Engineer: The target is a helix-turn-helix domain protein from Bacillota: MNVNKLKGKIVENEMNIRELAEKIGVDRSTLYRKLNNKGDTLSIKEANRIVYVLNLTKEEATAIFFNIDVASCAKKESEKGVECF

The starting antibody Fv, numbered sequentially along each chain, is: VH: EVQLVQSGAEVKKPGASVKVSCKASGYTFTDSIMHWVRQAPGQGLEWIGGILPSPGTKKYRQKFQGRVTMTADTSTSTVYMELSSLRSEDTAVYYCARTDWSAGPNFYGFAFDVWGQGTLVTVSS VL: DVQVTQSPSSLSASVGDRVTITCRSSQSNSLSGSFNSLSWYLHKPGKAPQLLIYEASNRASGVPDRFSGSGSGTDFTLTISSLQPEDFATYYCMQSDGPLSTFGQGTKVEIK

In silico complex, binder last:
């Protein structure tokens, strides 16, 4: 993922990583560690929460999260399941 | 089965507040966004805002900023929407609706796949 | 804020007719999410709205094949290939961009 672009959006929203972690409901040390590892372990749920909290457009989210590990995405057994791309 | 069940109809006077509840069942409450949408008589659907149930992060349409408060209670899987300083123009059916994030990356769009039955709020003098 | 305009505001049609409803977003083609962020809903009086199409062209579970969605950029279309008695309703498109969602004004489909 593009961690530098994400950090730019955090600052643009007048936040820091600690505040972002709070608003998406994740541990701040965990989020800080994931972002320092180039975001390779960021889950799809975490990415979706970040998009929501930072008001990211689809274009911005696609540019930031283009390498999210889709293997952690499980097909839901509901009748209205959404597939991983 | 996924269900959203809302509280009953309300009649209010101008200047009052109303609080509508939406109880979710049949899915992991924290794996979704809950939205509120209203329809005034003779009008279309209007999105009011949404809430991420845990930790309770909210987004509101600017028109409602300052008058609307959304909260979530994860212990009861219930979302609340409170609208204050009511006017006759706030007379509408209020719906809750969800976006399901549990099945994959949804940052491409926020479709509302399950809706509550609606709550009529009437504001009259 | 994104503005979303549907056309027509209403139409009259007979069972078996092909019906086309359009949706236009005020955002330009630079909004890369337009095609994948547009959804269509059916709404009947006294009932909750029902999702028909998500991400511009995908039918929701249980939605009949006669409903199809297409479009890109700022222009989107819902097509009902052969109108059935249960399809007389008001149809809404909804544009989502990030957390904000905006409905079109609706298109009422009435029996001729």
């Amino acid at each position: 993922m593009n961690v530098n672009k994400l950090k730019g959006k955090i600052v643009e929203n007048e936040m820091n990583i600690r505040e972002l972690a709070e608003k998406i409901g994740v541990d701040r040390s965990t989020l800080y560690r994931k972002l320092n590892n180039k975001g390779d372990t960021l889950s799809i749920k975490e990415a979706n929460r970040i998009v929501y909290v930072l008001n990211l457009t689809k274009e911005e989210a696609t540019a930031i999260f283009f390498n999210i590990d889709v293997a952690s995405c499980a097909k839901k057994e509901s009748e209205k399941g959404v597939e991983c791309f | 089965e996924v269900q959203l069940v809302q509280s009953g109809a309300e009649v209010k006077k101008p200047g009052a507040s109303v609080k509508v509840s939406c109880k979710a069942s049949g899915y992991t409450f924290t794996d979704s966004i809950m939205h509120w949408v209203r329809q005034a008589p003779g009008q279309g659907l209007e999105w009011i805002g949404g809430i991420l149930p845990s930790p309770g992060t909210k987004k509101y349409r600017q028109k409602f900023q300052g008058r609307v408060t959304m909260t979530a209670d994860t212990s009861t899987s219930t979302v609340y929407m409170e609208l204050s300083s009511l006017r006759s123009e706030d007379t509408a059916v209020y719906y809750c609706a969800r976006t399901d994030w549990s099945a994959g990356p949804n940052f491409y769009g926020f479709a509302f796949d399950v809706w509550g039955q609606g709550t009529l709020v009437t504001v009259s003098s | 804020d994104v503005q979303v305009t549907q056309s027509p505001s209403s139409l009259s049609a007979s069972v078996g007719d092909r019906v086309t409803i359009t949706c236009r977003s005020s955002q330009s083609n630079s909004l890369s999410g337009s095609f994948n962020s547009l959804s269509w809903y059916l709404h009947k009086p006294g009932k909750a709205p029902q999702l028909l199409i998500y991400e511009a062209s995908n039918r929701a579970s249980g939605v009949p094949d006669r409903f199809s969605g297409s479009g890109s950029g700022t222009d989107f279309t819902l097509t009902i290939s052969s109108l059935q008695p249960e399809d007389f309703a008001t149809y809404y498109c909804m544009q989502s961009d990030g957390p904000l969602s905006t409905f079109g004004q609706g298109t009422k489909v009435e029996i001729k």

Analyst: None of these binders has been made or tested, so all structures and binding effects are predictions.

Engineer: What does heavy Lys58Glu do?

Analyst: The lysine only grazes target Tyr52. The mutant ranks better and becomes the baseline. The pose shifts, but glutamate makes equally little contact, so the contacts don't explain the gain.

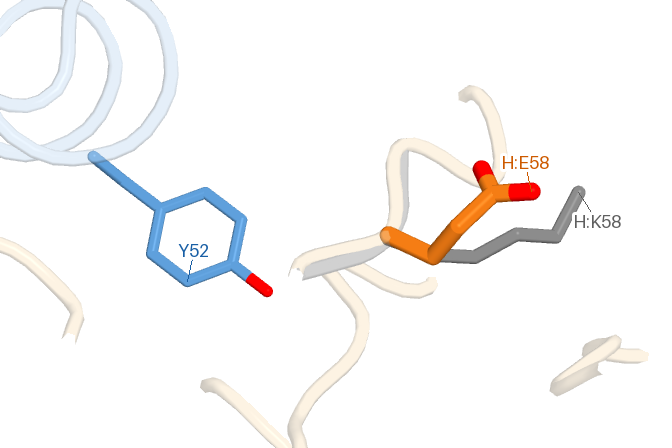
Heavy Lys58Glu beside target Tyr52, with the old side chain gray, the new one orange and the target blue. These views use one predicted model apiece and draw its polar contacts as dashes; the discussion ignores those that don't recur across predictions.

Engineer: What about heavy Thr57Ser with heavy Tyr108Asp?

Analyst: Thr57 hydrogen-bonds to the backbone of target Lys23, and Tyr108 rests against target Lys58. Predicted affinity falls sharply. No reliable pose emerges, so there are no new contacts to interpret, and either change could be responsible.

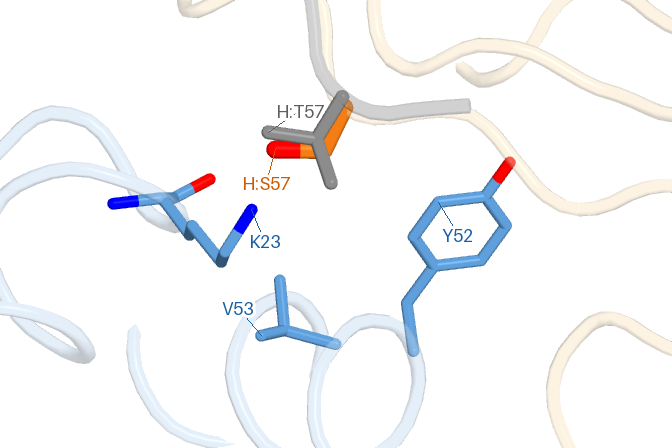
Heavy Thr57Ser, laid onto the baseline pose, with target Lys23, Tyr52 and Val53.

Engineer: And light Ser28Asn?

Analyst: This CDR-L1 serine has no lasting contact with the target. The ranking is essentially unchanged, and serine stays. Asparagine finds no steady partner either, which probably explains the indifference.

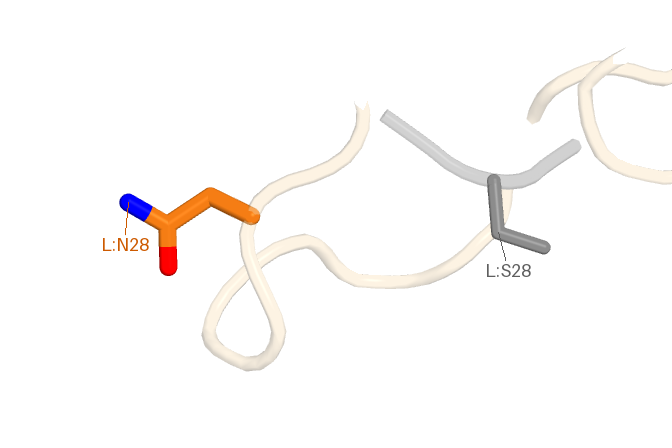
Light Ser28Asn, with no target residue near enough to draw.

Engineer: How does heavy Asn106Phe fare with light Asp97Arg?

Analyst: Asn106 in CDR-H3 brushes target Asn48, and Asp97 in CDR-L3 brushes target Thr57. The pair is computed to be favorable, and both enter the baseline. In a shifted pose, phenylalanine lies against target Lys58, Ala61, Thr62 and Phe85, while arginine meets target Thr57 and forms a salt bridge with Glu60. Added burial and better charge matching could each help, but their shares are unknown.

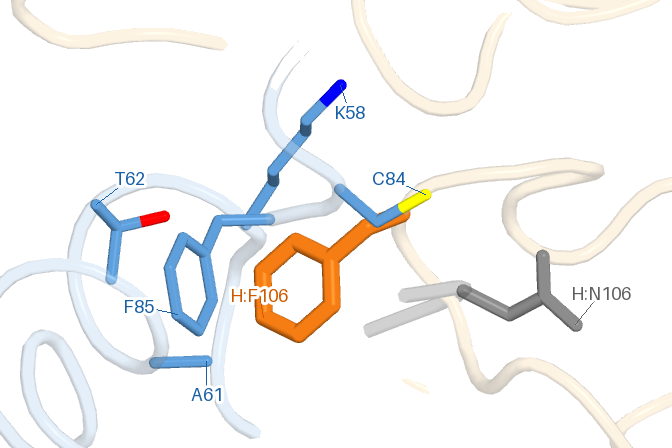
Heavy Asn106Phe among target Lys58, Ala61, Thr62, Cys84 and Phe85.

Engineer: What happens with heavy Thr57Trp and light Ser32Arg?

Analyst: Thr57 now packs and hydrogen-bonds with target Lys23 and Tyr52, while Ser32 has no stable partner. This mutant ranks far lower. Tryptophan adds contact with target Val53 but lacks the hydroxyl that bonds to the Lys23 backbone, a plausible cost. Arginine hardly reaches target Glu59, though it may share the blame.

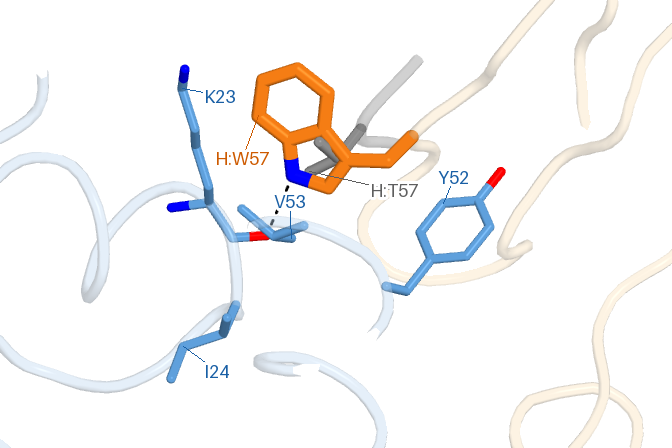
Heavy Thr57Trp with target Lys23, Ile24, Tyr52 and Val53.

Engineer: And heavy Ile33Val plus heavy Ile51Trp?

Analyst: Ile33 sits against target Tyr52, which Ile51 only skims. Predicted affinity holds about level, and neither change is kept. Valine preserves the packing, and tryptophan bonds to Tyr52 through its backbone, so these hydrophobic replacements appear tolerable together.

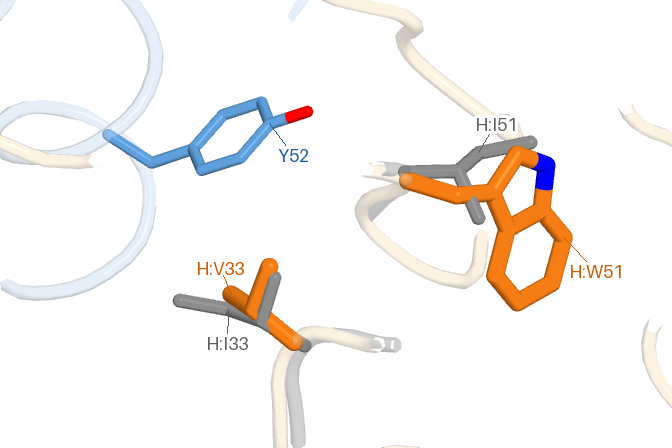
Heavy Ile33Val and Ile51Trp around target Tyr52.

Engineer: What does heavy Phe106Glu do?

Analyst: The ring covers target Lys58, Ala61, Thr62 and Phe85. The mutant is predicted to bind more weakly. Glutamate keeps only a faint contact with that lysine, suggesting that a charged group gives up the packing without earning a salt bridge.

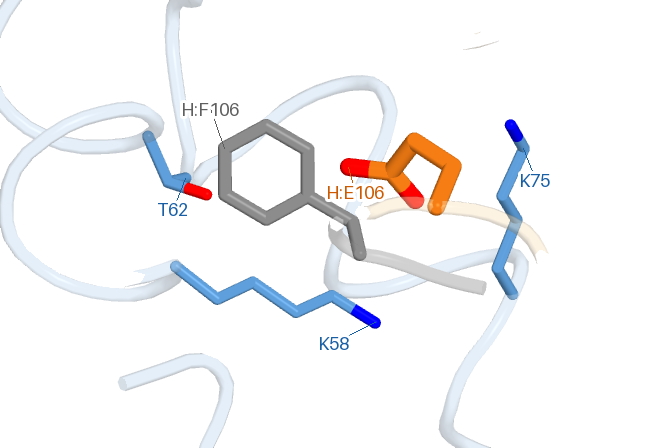
Heavy Phe106Glu with target Lys58, Thr62 and Lys75.

Engineer: How about heavy Ile51Glu with heavy Lys59Leu, both in CDR-H2?

Analyst: Ile51 skims target Tyr52. Lys59 lies along target Tyr52 and Val53, hydrogen-bonding to their backbones and to Asn55. The combination is computed to be strongly unfavorable. Glutamate makes a backbone bond to Tyr52, but leucine scarcely touches that residue. Losing lysine's amino group, a hydrogen-bond donor, probably contributes.

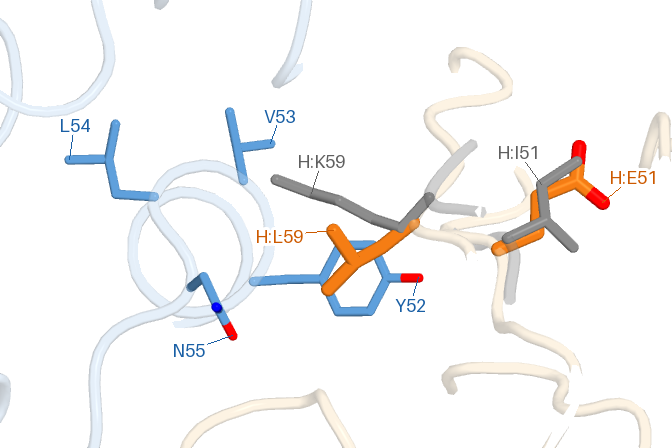
Heavy Lys59Leu and Ile51Glu with target Tyr52, Val53, Leu54 and Asn55.

Engineer: What about light Pro99Leu?

Analyst: This CDR-L3 proline leans on target Tyr52. Predicted affinity falls. Leucine still meets the tyrosine, but heavy Lys59 loses its bond to target Asn55, and light Arg97 loses target Thr57 and Glu60. Proline's rigid ring may keep nearby side chains positioned.

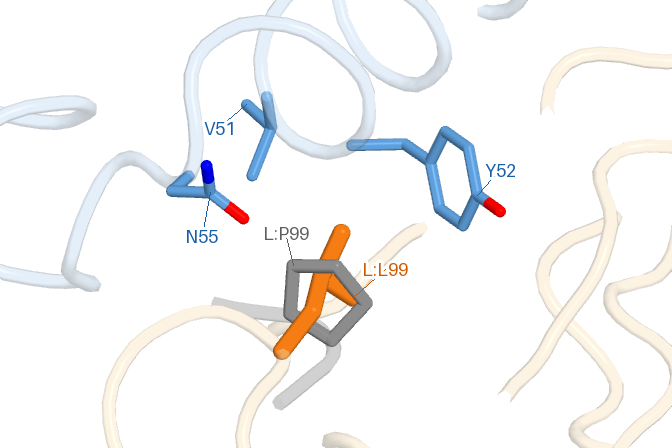
Light Pro99Leu with target Val51, Tyr52 and Asn55.

Engineer: And heavy Gly104Tyr?

Analyst: The glycine, in CDR-H3, has marginal contact with target Asn48. The mutant ranks about the same and isn't carried forward. Tyrosine is just as peripheral. As the pose shifts, heavy Phe107 gains packing while heavy Trp101 and Phe106 lose some, and these may cancel.

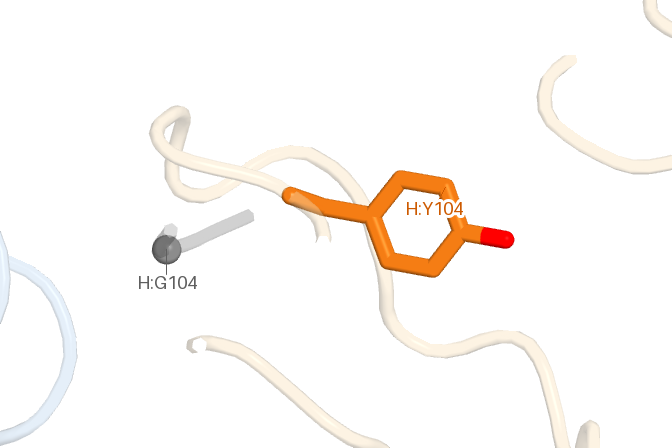
Heavy Gly104Tyr, with no target residue close enough to show.

Engineer: What does heavy Gly50Leu do?

Analyst: This glycine's backbone hydrogen-bonds to target Tyr52. The mutant ranks far worse. Leucine presses on the tyrosine instead, the pose moves, and heavy Leu52 and Thr57 lose their backbone bonds to it. There seems to be too little room for a bulky side chain.

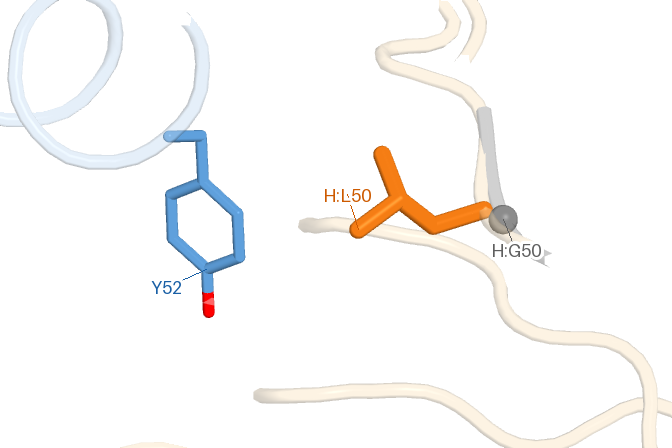
Heavy Gly50Leu beside target Tyr52.

Engineer: How do heavy Lys59Tyr and light Asn36Tyr fare together?

Analyst: Lys59 bonds to target Tyr52, Val53 and Asn55, and Asn36 rests on target Lys58. Predicted affinity falls steeply. Heavy Tyr59 retains the packing and the Val53 bond but not the other bonds, while light Tyr36 has no steady contact. Either loss could matter.

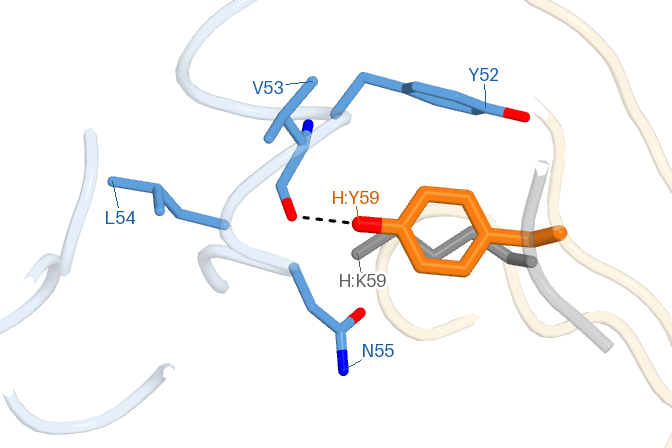
Heavy Lys59Tyr with target Tyr52, Val53, Leu54 and Asn55.

Engineer: What about heavy Ile51Glu alone?

Analyst: Isoleucine makes only glancing contact with target Tyr52. The change is computed to be unfavorable. Glutamate gains a backbone bond to Tyr52, but heavy Leu52 loses its own, and heavy Thr57 stops packing against target Lys23. Since tryptophan appears tolerated, charge may be what unsettles this loop. The drop is smaller than with heavy Lys59Leu included, so that change carries its own cost.

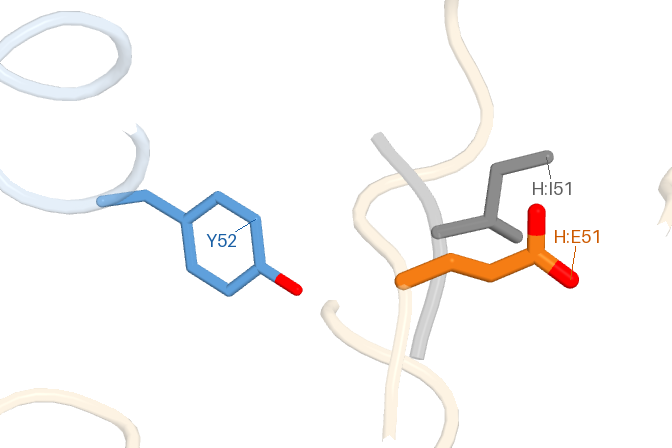
Heavy Ile51Glu beside target Tyr52.

Engineer: And heavy Ser54Trp with heavy Phe106Asn?

Analyst: Ser54 just reaches target Ile24 and Arg49, while Phe106 covers the patch around target Thr62. Predicted affinity rises, making this the baseline. Tryptophan lies against target Gly25 and Arg49, and asparagine trades the ring's packing for a hydrogen bond to Thr62. A broad aromatic face suits an arginine neighbor and may help, though neither change is isolated.

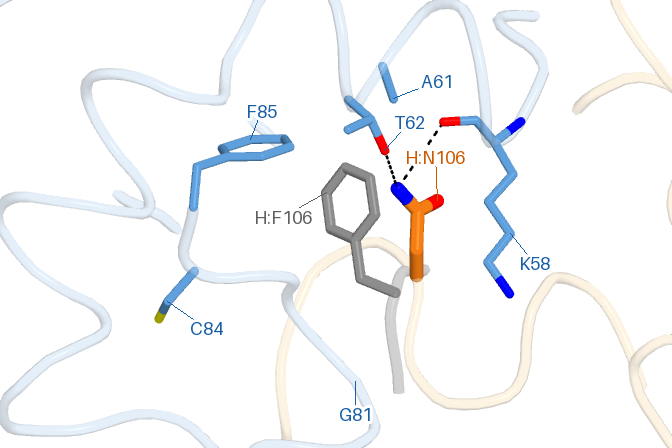
Heavy Phe106Asn with target Lys58, Ala61, Thr62, Gly81, Cys84 and Phe85.

Engineer: What does heavy Trp54Pro do from there?

Analyst: The tryptophan spans target Gly25 and Arg49. This mutant ranks lower. Proline only grazes Arg49, and backbone bonds from heavy Ile51 to target Tyr52 and heavy Trp101 to target Asn48 disappear. Lost surface, a constrained backbone or both could explain it.

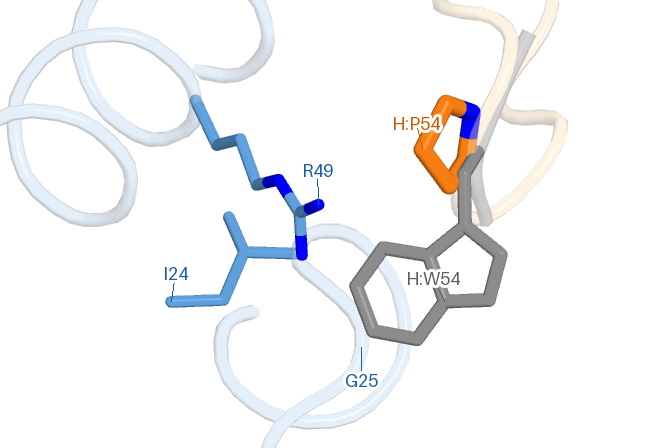
Heavy Trp54Pro with target Ile24, Gly25 and Arg49.

Engineer: How about heavy Lys59Val with light Pro99Phe?

Analyst: Both original residues touch target Tyr52, and the lysine also bonds to Val53 and Asn55. The mutant is predicted to bind much more weakly. The pose shifts, leaving valine without a stable contact. Phenylalanine packs against Tyr52 and Val53 and makes a backbone bond to Asn55, which apparently cannot replace the lysine's network.

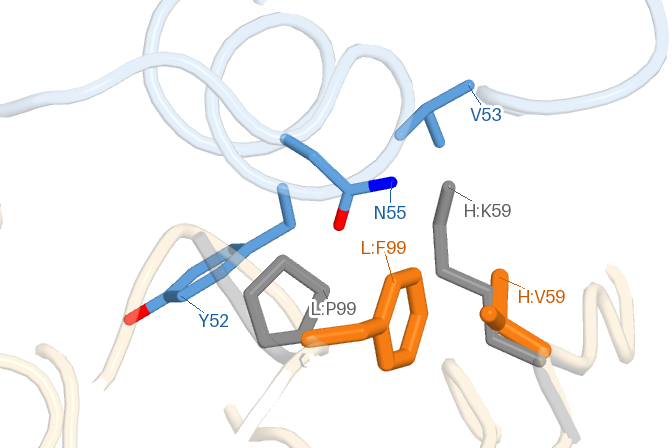
Heavy Lys59Val and light Pro99Phe with target Tyr52, Val53 and Asn55.

Engineer: And heavy Lys59Val with light Ser34Lys?

Analyst: Lys59 holds that same network, while Ser34 brushes target Thr57, Glu59 and Glu60. The pair ranks far lower. In an altered pose, valine keeps packing and a backbone bond with target Tyr52 alone, and the new lysine only skims target Thr57. Every mutant replacing heavy Lys59 falls far, which implicates its side-chain bonds, although each carries a second change.

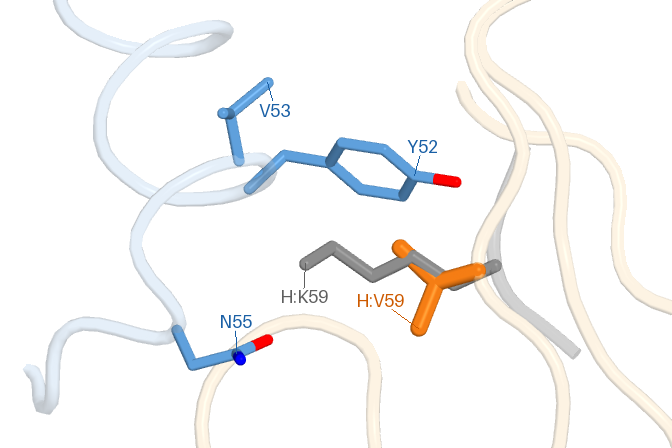
Heavy Lys59Val with target Tyr52, Val53 and Asn55.

Engineer: Which design ranks highest overall?

Analyst: The one carrying heavy Ser54Trp, heavy Lys58Glu and light Asp97Arg, with heavy position 106 back at asparagine. It ranks far better than the start, and its predicted interface is confident. Its sequence is: VH: EVQLVQSGAEVKKPGASVKVSCKASGYTFTDSIMHWVRQAPGQGLEWIGGILPWPGTEKYRQKFQGRVTMTADTSTSTVYMELSSLRSEDTAVYYCARTDWSAGPNFYGFAFDVWGQGTLVTVSS VL: DVQVTQSPSSLSASVGDRVTITCRSSQSNSLSGSFNSLSWYLHKPGKAPQLLIYEASNRASGVPDRFSGSGSGTDFTLTISSLQPEDFATYYCMQSRGPLSTFGQGTKVEIK

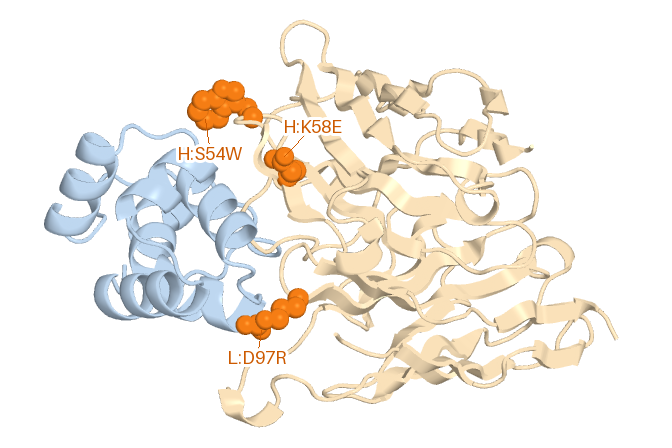
The final complex, with the target pale blue, the binder pale orange and side chains that differ from the start as orange spheres.

Engineer: So what does this target want from a binder?

Analyst: The predictions favor a close fit around target Tyr52, with packing from heavy Ile33, Leu52 and Trp101 and light Pro99, plus backbone bonds from CDR-H2. In that heavy loop they favor a tiny glycine at 50, a hydrophobic residue at 51, threonine at 57 to bond with target Lys23, and lysine at 59 to bond with target Tyr52, Val53 and Asn55. Glutamate outranks lysine at heavy 58, for unclear reasons.

Around that center, paired changes support a large aromatic at heavy 54 against target Arg49 and a positive charge at light 97 facing target Glu60. Heavy 106 accommodates either phenylalanine's packing or asparagine's hydrogen bond. The predictions discourage bulk at heavy 50, glutamate at heavy 51 or 106, proline at heavy 54, and replacing heavy Lys59, light Pro99 or, less certainly, heavy Thr57.